User: What surface does this nanobody cover on TusC, a sulfurtransferase complex subunit from Pseudomonadota?

Target: MSTANTSAVTGSKPGQTAKTTVILFSQPPYDGQSSREAIDVMLSFAAYGQRVQPVFTGNGVFQLVKHQNPAKIGAKSPIKILSAPGLYGIEKVHIDRDSLLARGLTARDIFIDYDEVATSEISTLIHHADQVLIY

Starting nanobody: QVQLAESGGGLVQPGGSLRLSCSASGGFDNIILLGWYRQAPGKQRELVASILFVGGDTTNYADSVKGRFTISRDNVEKRVYLEMNNLKPEDTAVYYCNAVLSGGKYWGQGTQVTVSS

Predicted starting complex, target first:
């Protein structure tokens, strides 16, 4: 299975029933190990035809915050791959609105394009997902 | 291998209050999302309230219960509660607890709430 040109694969294949996996990022960006593992899982599930829905909530929203001093935190965050276009099977990042508000964060603070979602939307995604993984 | 048990249902007059409790055997600390759902006869099961354990106990409510119902969790007793105030006849339903964990989704058996004048 080749991933050499993921930008050319922009649509789902007709007639396939895609299983859905929600990946919840709820922890601050302490180490790159957890984020690297999450990315590995996401790419694997997407390569095998699953819809992968990354969701950032709680302190997980800090993994997406712009950094002016990368040597301190997230200097080489694996999460940055999610900003690349053409990641087949990986949905646009969802960020919990209440988590941003509670932490005083706005769109200017976030380095990735995202959909802002309510807690009700997150609950719906989790309830209907075929799998839910926490990182 | 989580088992959920609801309690606290019963018969109450309009305007009254009930407190539902959901307990989880063996898996409470690993719950991602816990929701209270209800189903009236002949109707689809609907979400009433939910609490997202990850990210700081963010809560969500159906519009029909906002301001009247409160969901909360007790980490010491390993329970989630639904405080139901100002109950109305349309709140009559079987109420179910649902827990989502990484290993699966689990439903309780349900507890009947009847609001009758």

Model: It covers a helix bearing target Thr119, Ser123, Ile126 and His127, along with strand residues Leu24, Val132 and Ile134. All structures and outcomes here are computed predictions about the interface, not measurements.

User: What does L33V do to the nanobody?

Model: Binder Leu33, in CDR1, rests against target Ser123 and Ile126. The edit is predicted to be severely damaging. No reliable pose emerges, perhaps because valine is too short to reach the helix.

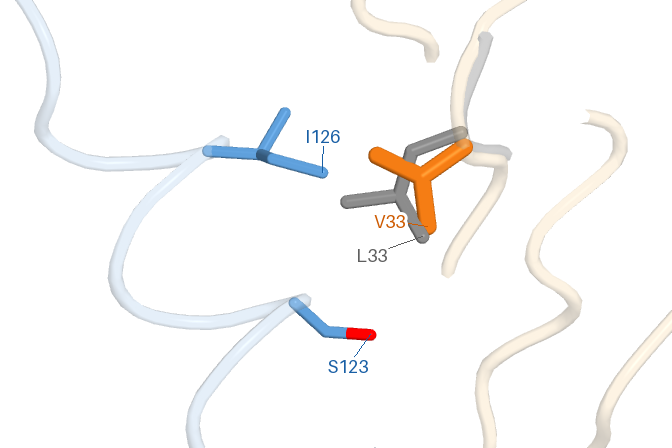
L33V beside target Ser123 and Ile126, with the old side chain gray, the new one orange and target residues blue. In every panel, a dashed line is a polar contact in that particular model; the text goes by what most predictions agree on, which may be fewer bonds.

User: What about I32V/S102L?

Model: In CDR1, Ile32 touches target Ile126, Val132 and Ile134, while Ser102 in CDR3 hydrogen-bonds to the Val132 backbone. Together the edits are predicted to destabilize the complex greatly. The mutant cannot be placed with confidence; reduced packing and the missing hydroxyl could each contribute.

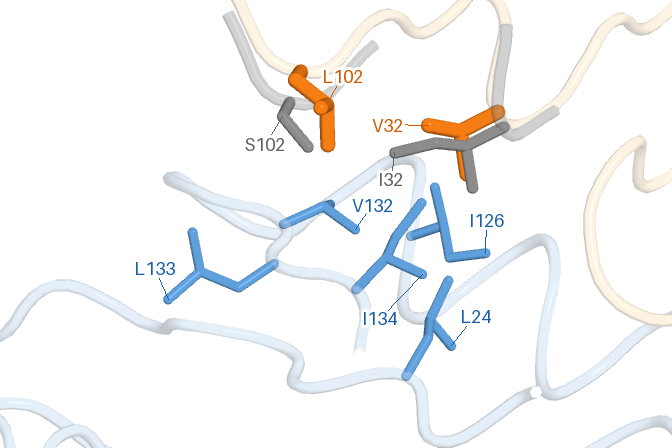
I32V/S102L near target Ile126, Val132 and Ile134.

User: And L33T?

Model: This replaces the leucine lying against target Ser123 and Ile126, and is expected to hurt badly. The pose is again uncertain. Threonine and valine are both short and branch near the backbone, suggesting that leucine's shape matters.

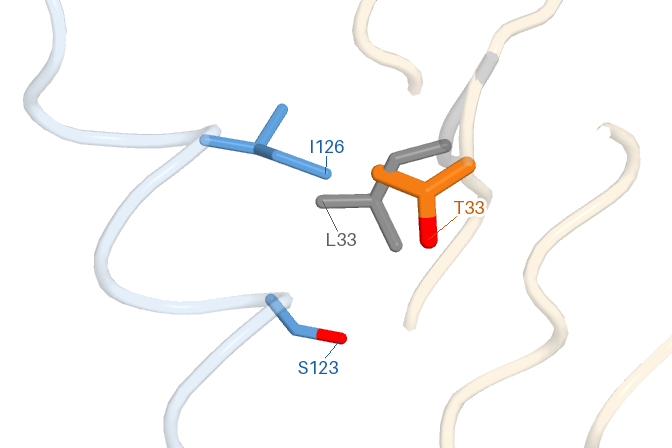
L33T beside target Ser123 and Ile126.

User: How does T59H/K105Y fare?

Model: Thr59 in CDR2 has no consistent target contact, whereas Lys105 in CDR3 hydrogen-bonds to the backbone of target His127 and Ala129. The pair is predicted to be highly damaging, with no dependable pose. Tyrosine may not replace lysine's amine at the helix end, though T59H could share the blame.

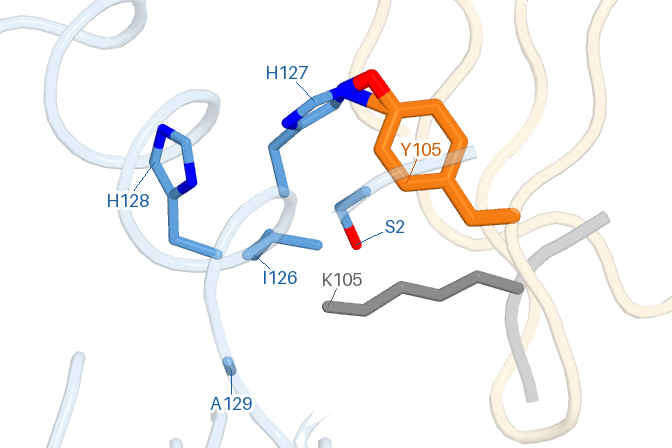
K105Y near target His127 and Ala129.

User: What happens with S102R?

Model: Binder Ser102 bonds to the backbone of target Val132. Arginine here is expected to hurt. It only grazes target Val132 and Leu133, so a small hydroxyl probably suits this strand better than a long, charged side chain.

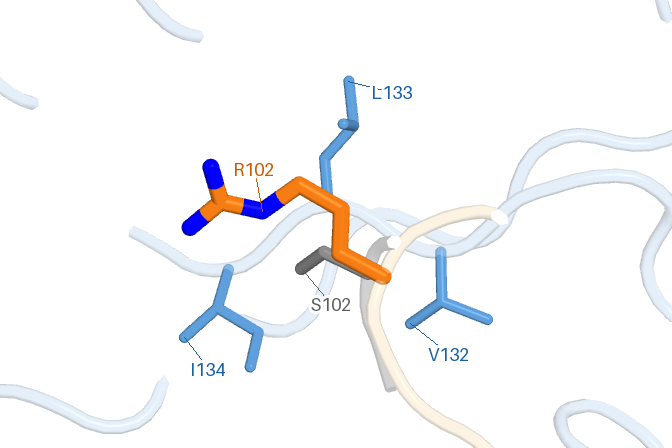
S102R beside target Val132, Leu133 and Ile134.

User: And V54T?

Model: Val54 in CDR2 sits against target Leu24 and Ser26. Threonine is predicted to be tolerated without real gain, so the start remains the running best. It touches target Ser26 and Ile134 and hydrogen-bonds to Thr57, which may offset losing Leu24.

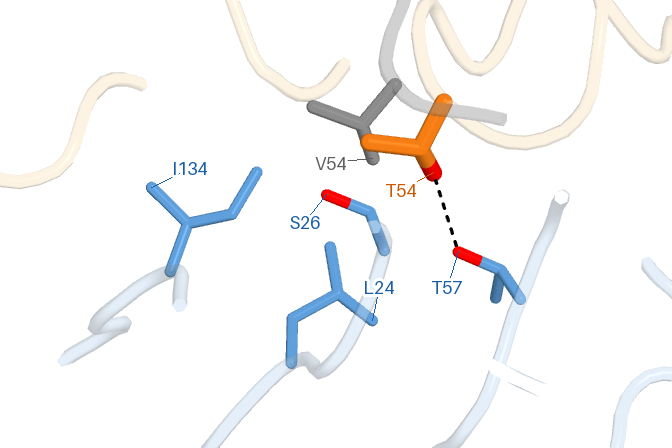
V54T among target Leu24, Ser26, Thr57 and Ile134.

User: What does V100Y do?

Model: Val100 in CDR3 leans on target Ile126. The edit is predicted to destabilize the complex sharply. No trustworthy pose results, plausibly because the ring is too large for this space.

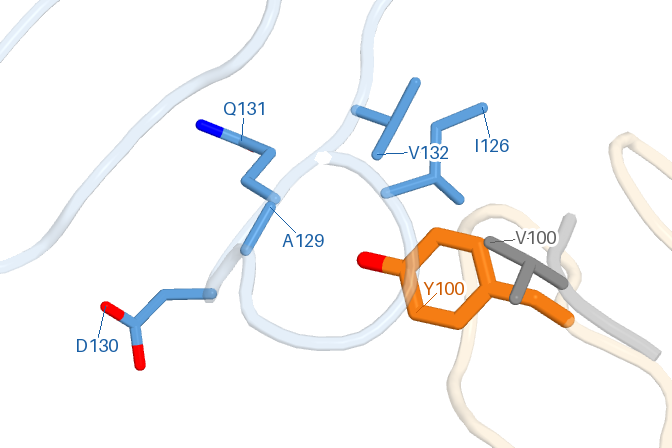
V100Y near target Ile126, Ala129 and Val132.

User: How about V54A/V100T?

Model: Binder Val54 meets target Leu24 and Ser26, and binder Val100 meets target Ile126. This mutant is predicted to be highly advantageous and becomes the running best. Ala54 keeps the Leu24 contact, Thr100 touches target Ile126 and Val132, and one backbone bond from binder Lys105 shifts from target His127 to Ile126. The loops may seat more closely, but neither edit can be credited alone.

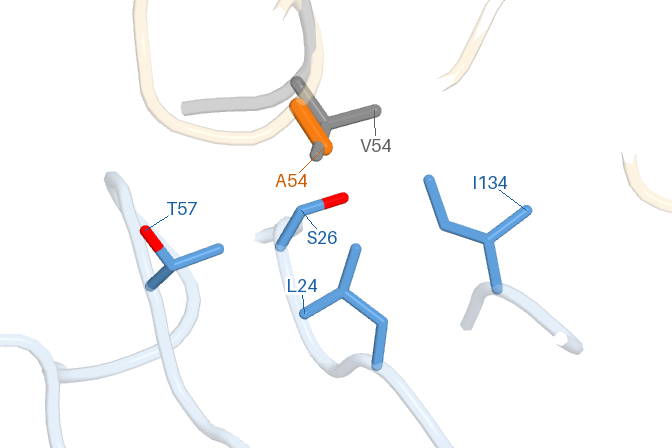
V54A among target Leu24, Ser26, Thr57 and Ile134.

User: From there, what about G55D/T100V?

Model: Gly55 in CDR2 brushes target Thr57, Gly58 and Ser99, while binder Thr100 contacts target Ile126 and Val132. The combination is expected to hurt greatly. Asp55 hydrogen-bonds to target Thr57, but Val100 lacks the Val132 contact, binder Ala54 leaves target Leu24, and binder Lys105 loses its Ile126 bond. Burying a charge, undoing the threonine, or both may be responsible.

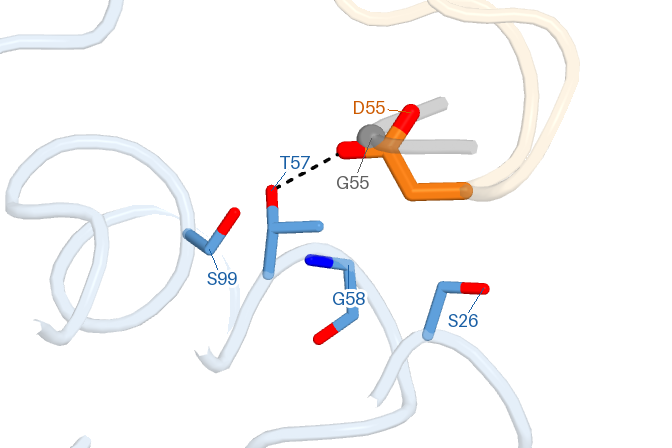
G55D near target Thr57, Gly58 and Ser99.

User: And I32V by itself?

Model: In the running best, binder Ile32 lies against target Val132 and Ile134. Shortening it is predicted to be damaging. Valine touches target Ile126 and Ile134, and neither it nor binder Thr100 packs against Val132, so the extra carbon probably helps cover that hydrophobic patch.

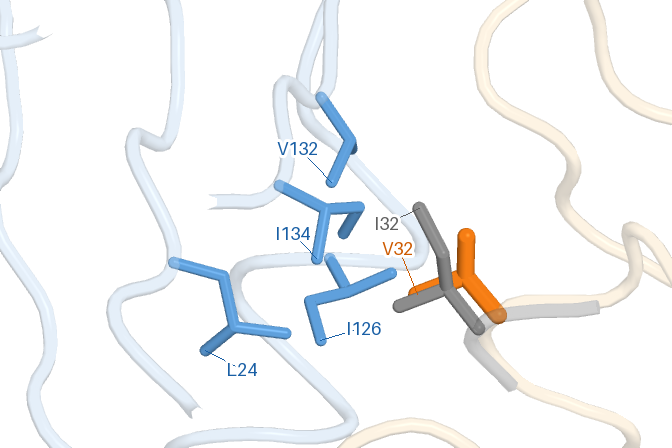
I32V beside target Ile126, Val132 and Ile134.

User: What comes of I32F/G55Y?

Model: Binder Ile32 covers target Val132 and Ile134, and binder Gly55 skims target Thr57, Gly58 and Ser99. These edits are predicted to destabilize the complex severely, leaving its arrangement uncertain. Either ring might crowd the interface.

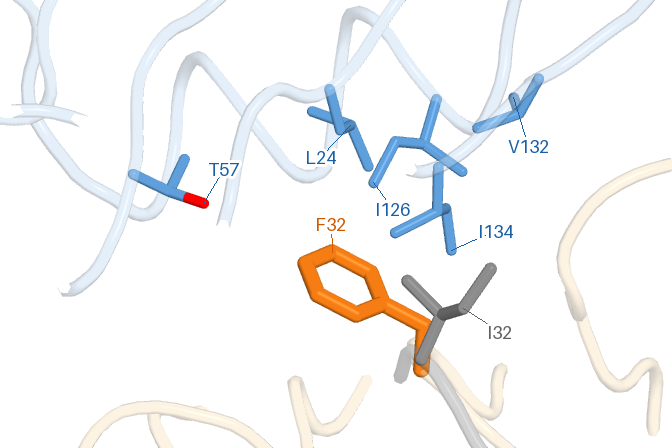
I32F near target Leu24, Ile126, Val132 and Ile134.

User: What about S50T?

Model: Ser50 in CDR2 scarcely reaches target Ser123. The edit is predicted to be tolerated, and the running best is unchanged. Threonine presses against Ser123 and hydrogen-bonds to it; the contacts do not explain why this brings no gain.

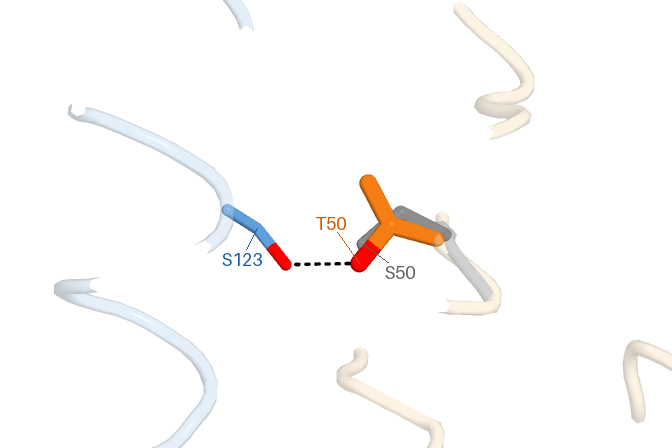
S50T beside target Ser123.

User: And K105G?

Model: Binder Lys105 bonds to the backbone of target Ile126 and Ala129 and lies along His127. Removing its side chain is expected to hurt severely. No convincing pose remains, probably because glycine offers neither the reach nor the amine to engage carbonyls at the helix end.

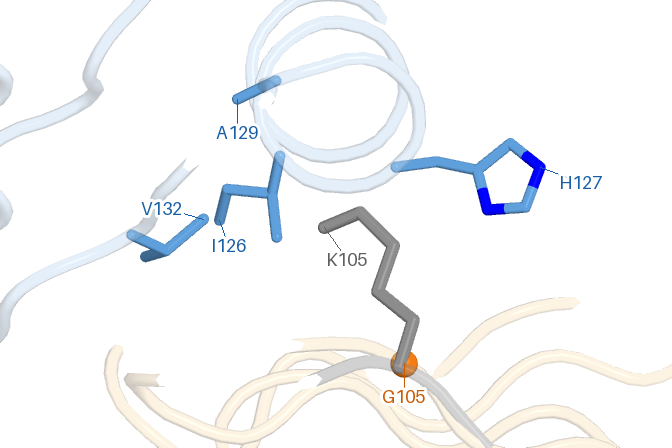
K105G overlaid on the earlier design's pose, near target Ile126, His127 and Ala129.

User: How does S50A fare?

Model: Binder Ser50 has only a glancing contact with target Ser123. Alanine is predicted to stabilize the complex and joins the running best. It touches Ser123 just as lightly, but framework Asn60 now hydrogen-bonds to that serine. Dropping the hydroxyl, which threonine retains, may free Ser123 for this partner.

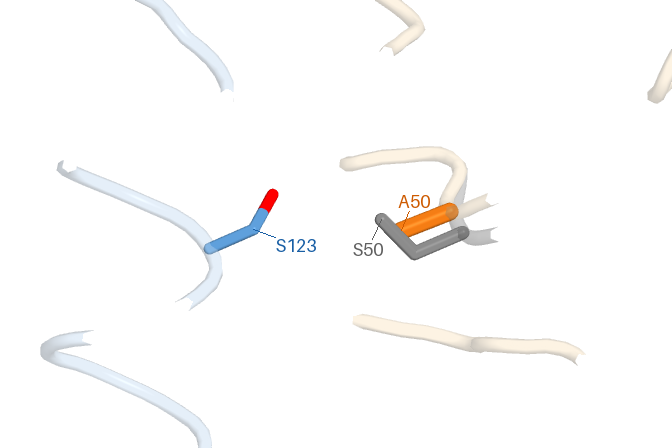
S50A beside target Ser123.

User: What does G55L/T58P do?

Model: Both CDR2 residues make faint contacts: Gly55 with target Thr57, Gly58 and Ser99, and binder Thr58 with target Asp96 and Thr119. The pair is predicted to be tolerated, with little change, and is not carried forward. Leu55 meets target Thr57 and Ile122, and Pro58 meets target Thr119. Packing also grows elsewhere, but binder Thr100 loses target Val132, which may cancel the gains.

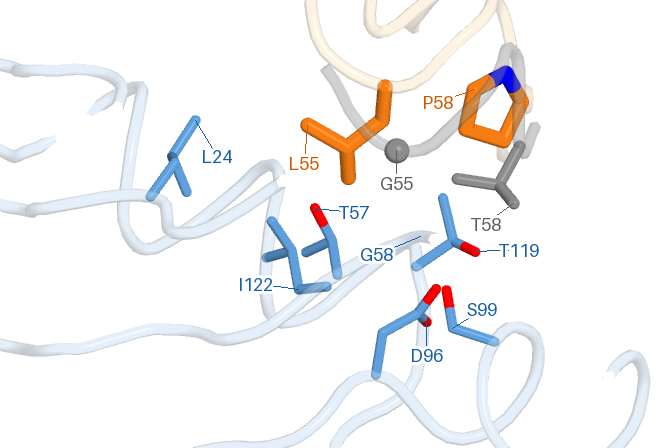
G55L/T58P near target Thr57, Thr119 and Ile122.

User: And G55S?

Model: Binder Gly55 still skirts target Thr57, Gly58 and Ser99. Serine is expected to help, making this mutant the running best. It adds only a light touch on target Asp96, but binder Leu52 now meets target Ile122, binder Thr58 hydrogen-bonds to target Thr119, and binder Lys105 regains its bond to the His127 backbone. The benefit may be indirect, with serine steadying the loop.

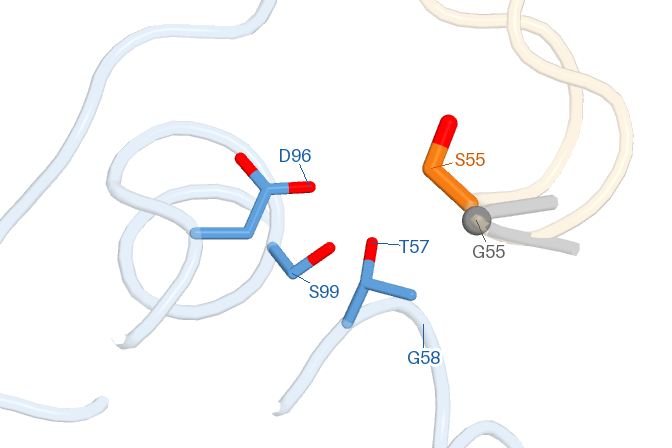
G55S among target Thr57, Gly58, Asp96 and Ser99.

User: Which design is best overall?

Model: The one carrying S50A/V54A/G55S/V100T. Its interface is confidently modelled, and these edits together are predicted to stabilize the complex greatly relative to the start.

Final nanobody: QVQLAESGGGLVQPGGSLRLSCSASGGFDNIILLGWYRQAPGKQRELVAAILFASGDTTNYADSVKGRFTISRDNVEKRVYLEMNNLKPEDTAVYYCNATLSGGKYWGQGTQVTVSS

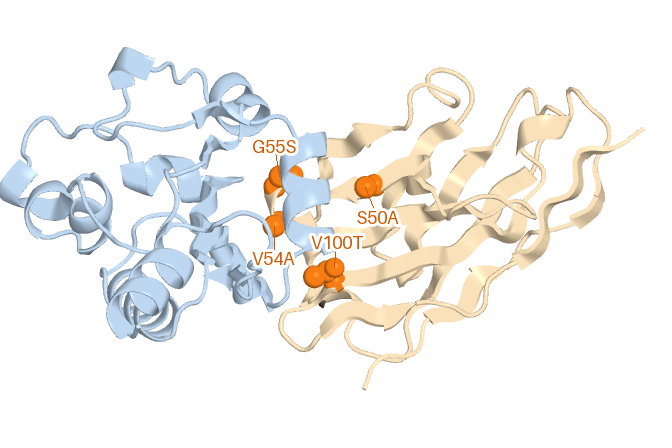
The final complex, with the target pale blue, the binder pale orange and side chains that differ from the start as orange spheres.

User: What does this target want from a binder?

Model: The predictions favor closely fitted side chains over target Ile126, Val132 and Ile134: the binder's aliphatic Ile32 and Leu33, and a compact Thr100, whose benefit appears together with Ala54. They also favor binder Lys105 and Ser102, whose side chains can bond to exposed target backbone. Target His127 is held by hydrogen bonds from binder Tyr37 and Asn98, and by the rings of Tyr37 and Trp107.

In CDR2, the predictions favor small residues at 50, 54 and 55, with binder Leu52, Thr58 and nearby Asn60 engaging the target helix. They argue against shortening Ile32 or Leu33, removing Lys105, or putting tyrosine at 100 or arginine at 102. Aspartate or tyrosine at 55 and phenylalanine at 32 are suspect, though seen only in paired edits. An added contact alone does not ensure a predicted gain, so judge each edit by what its neighbours keep as well.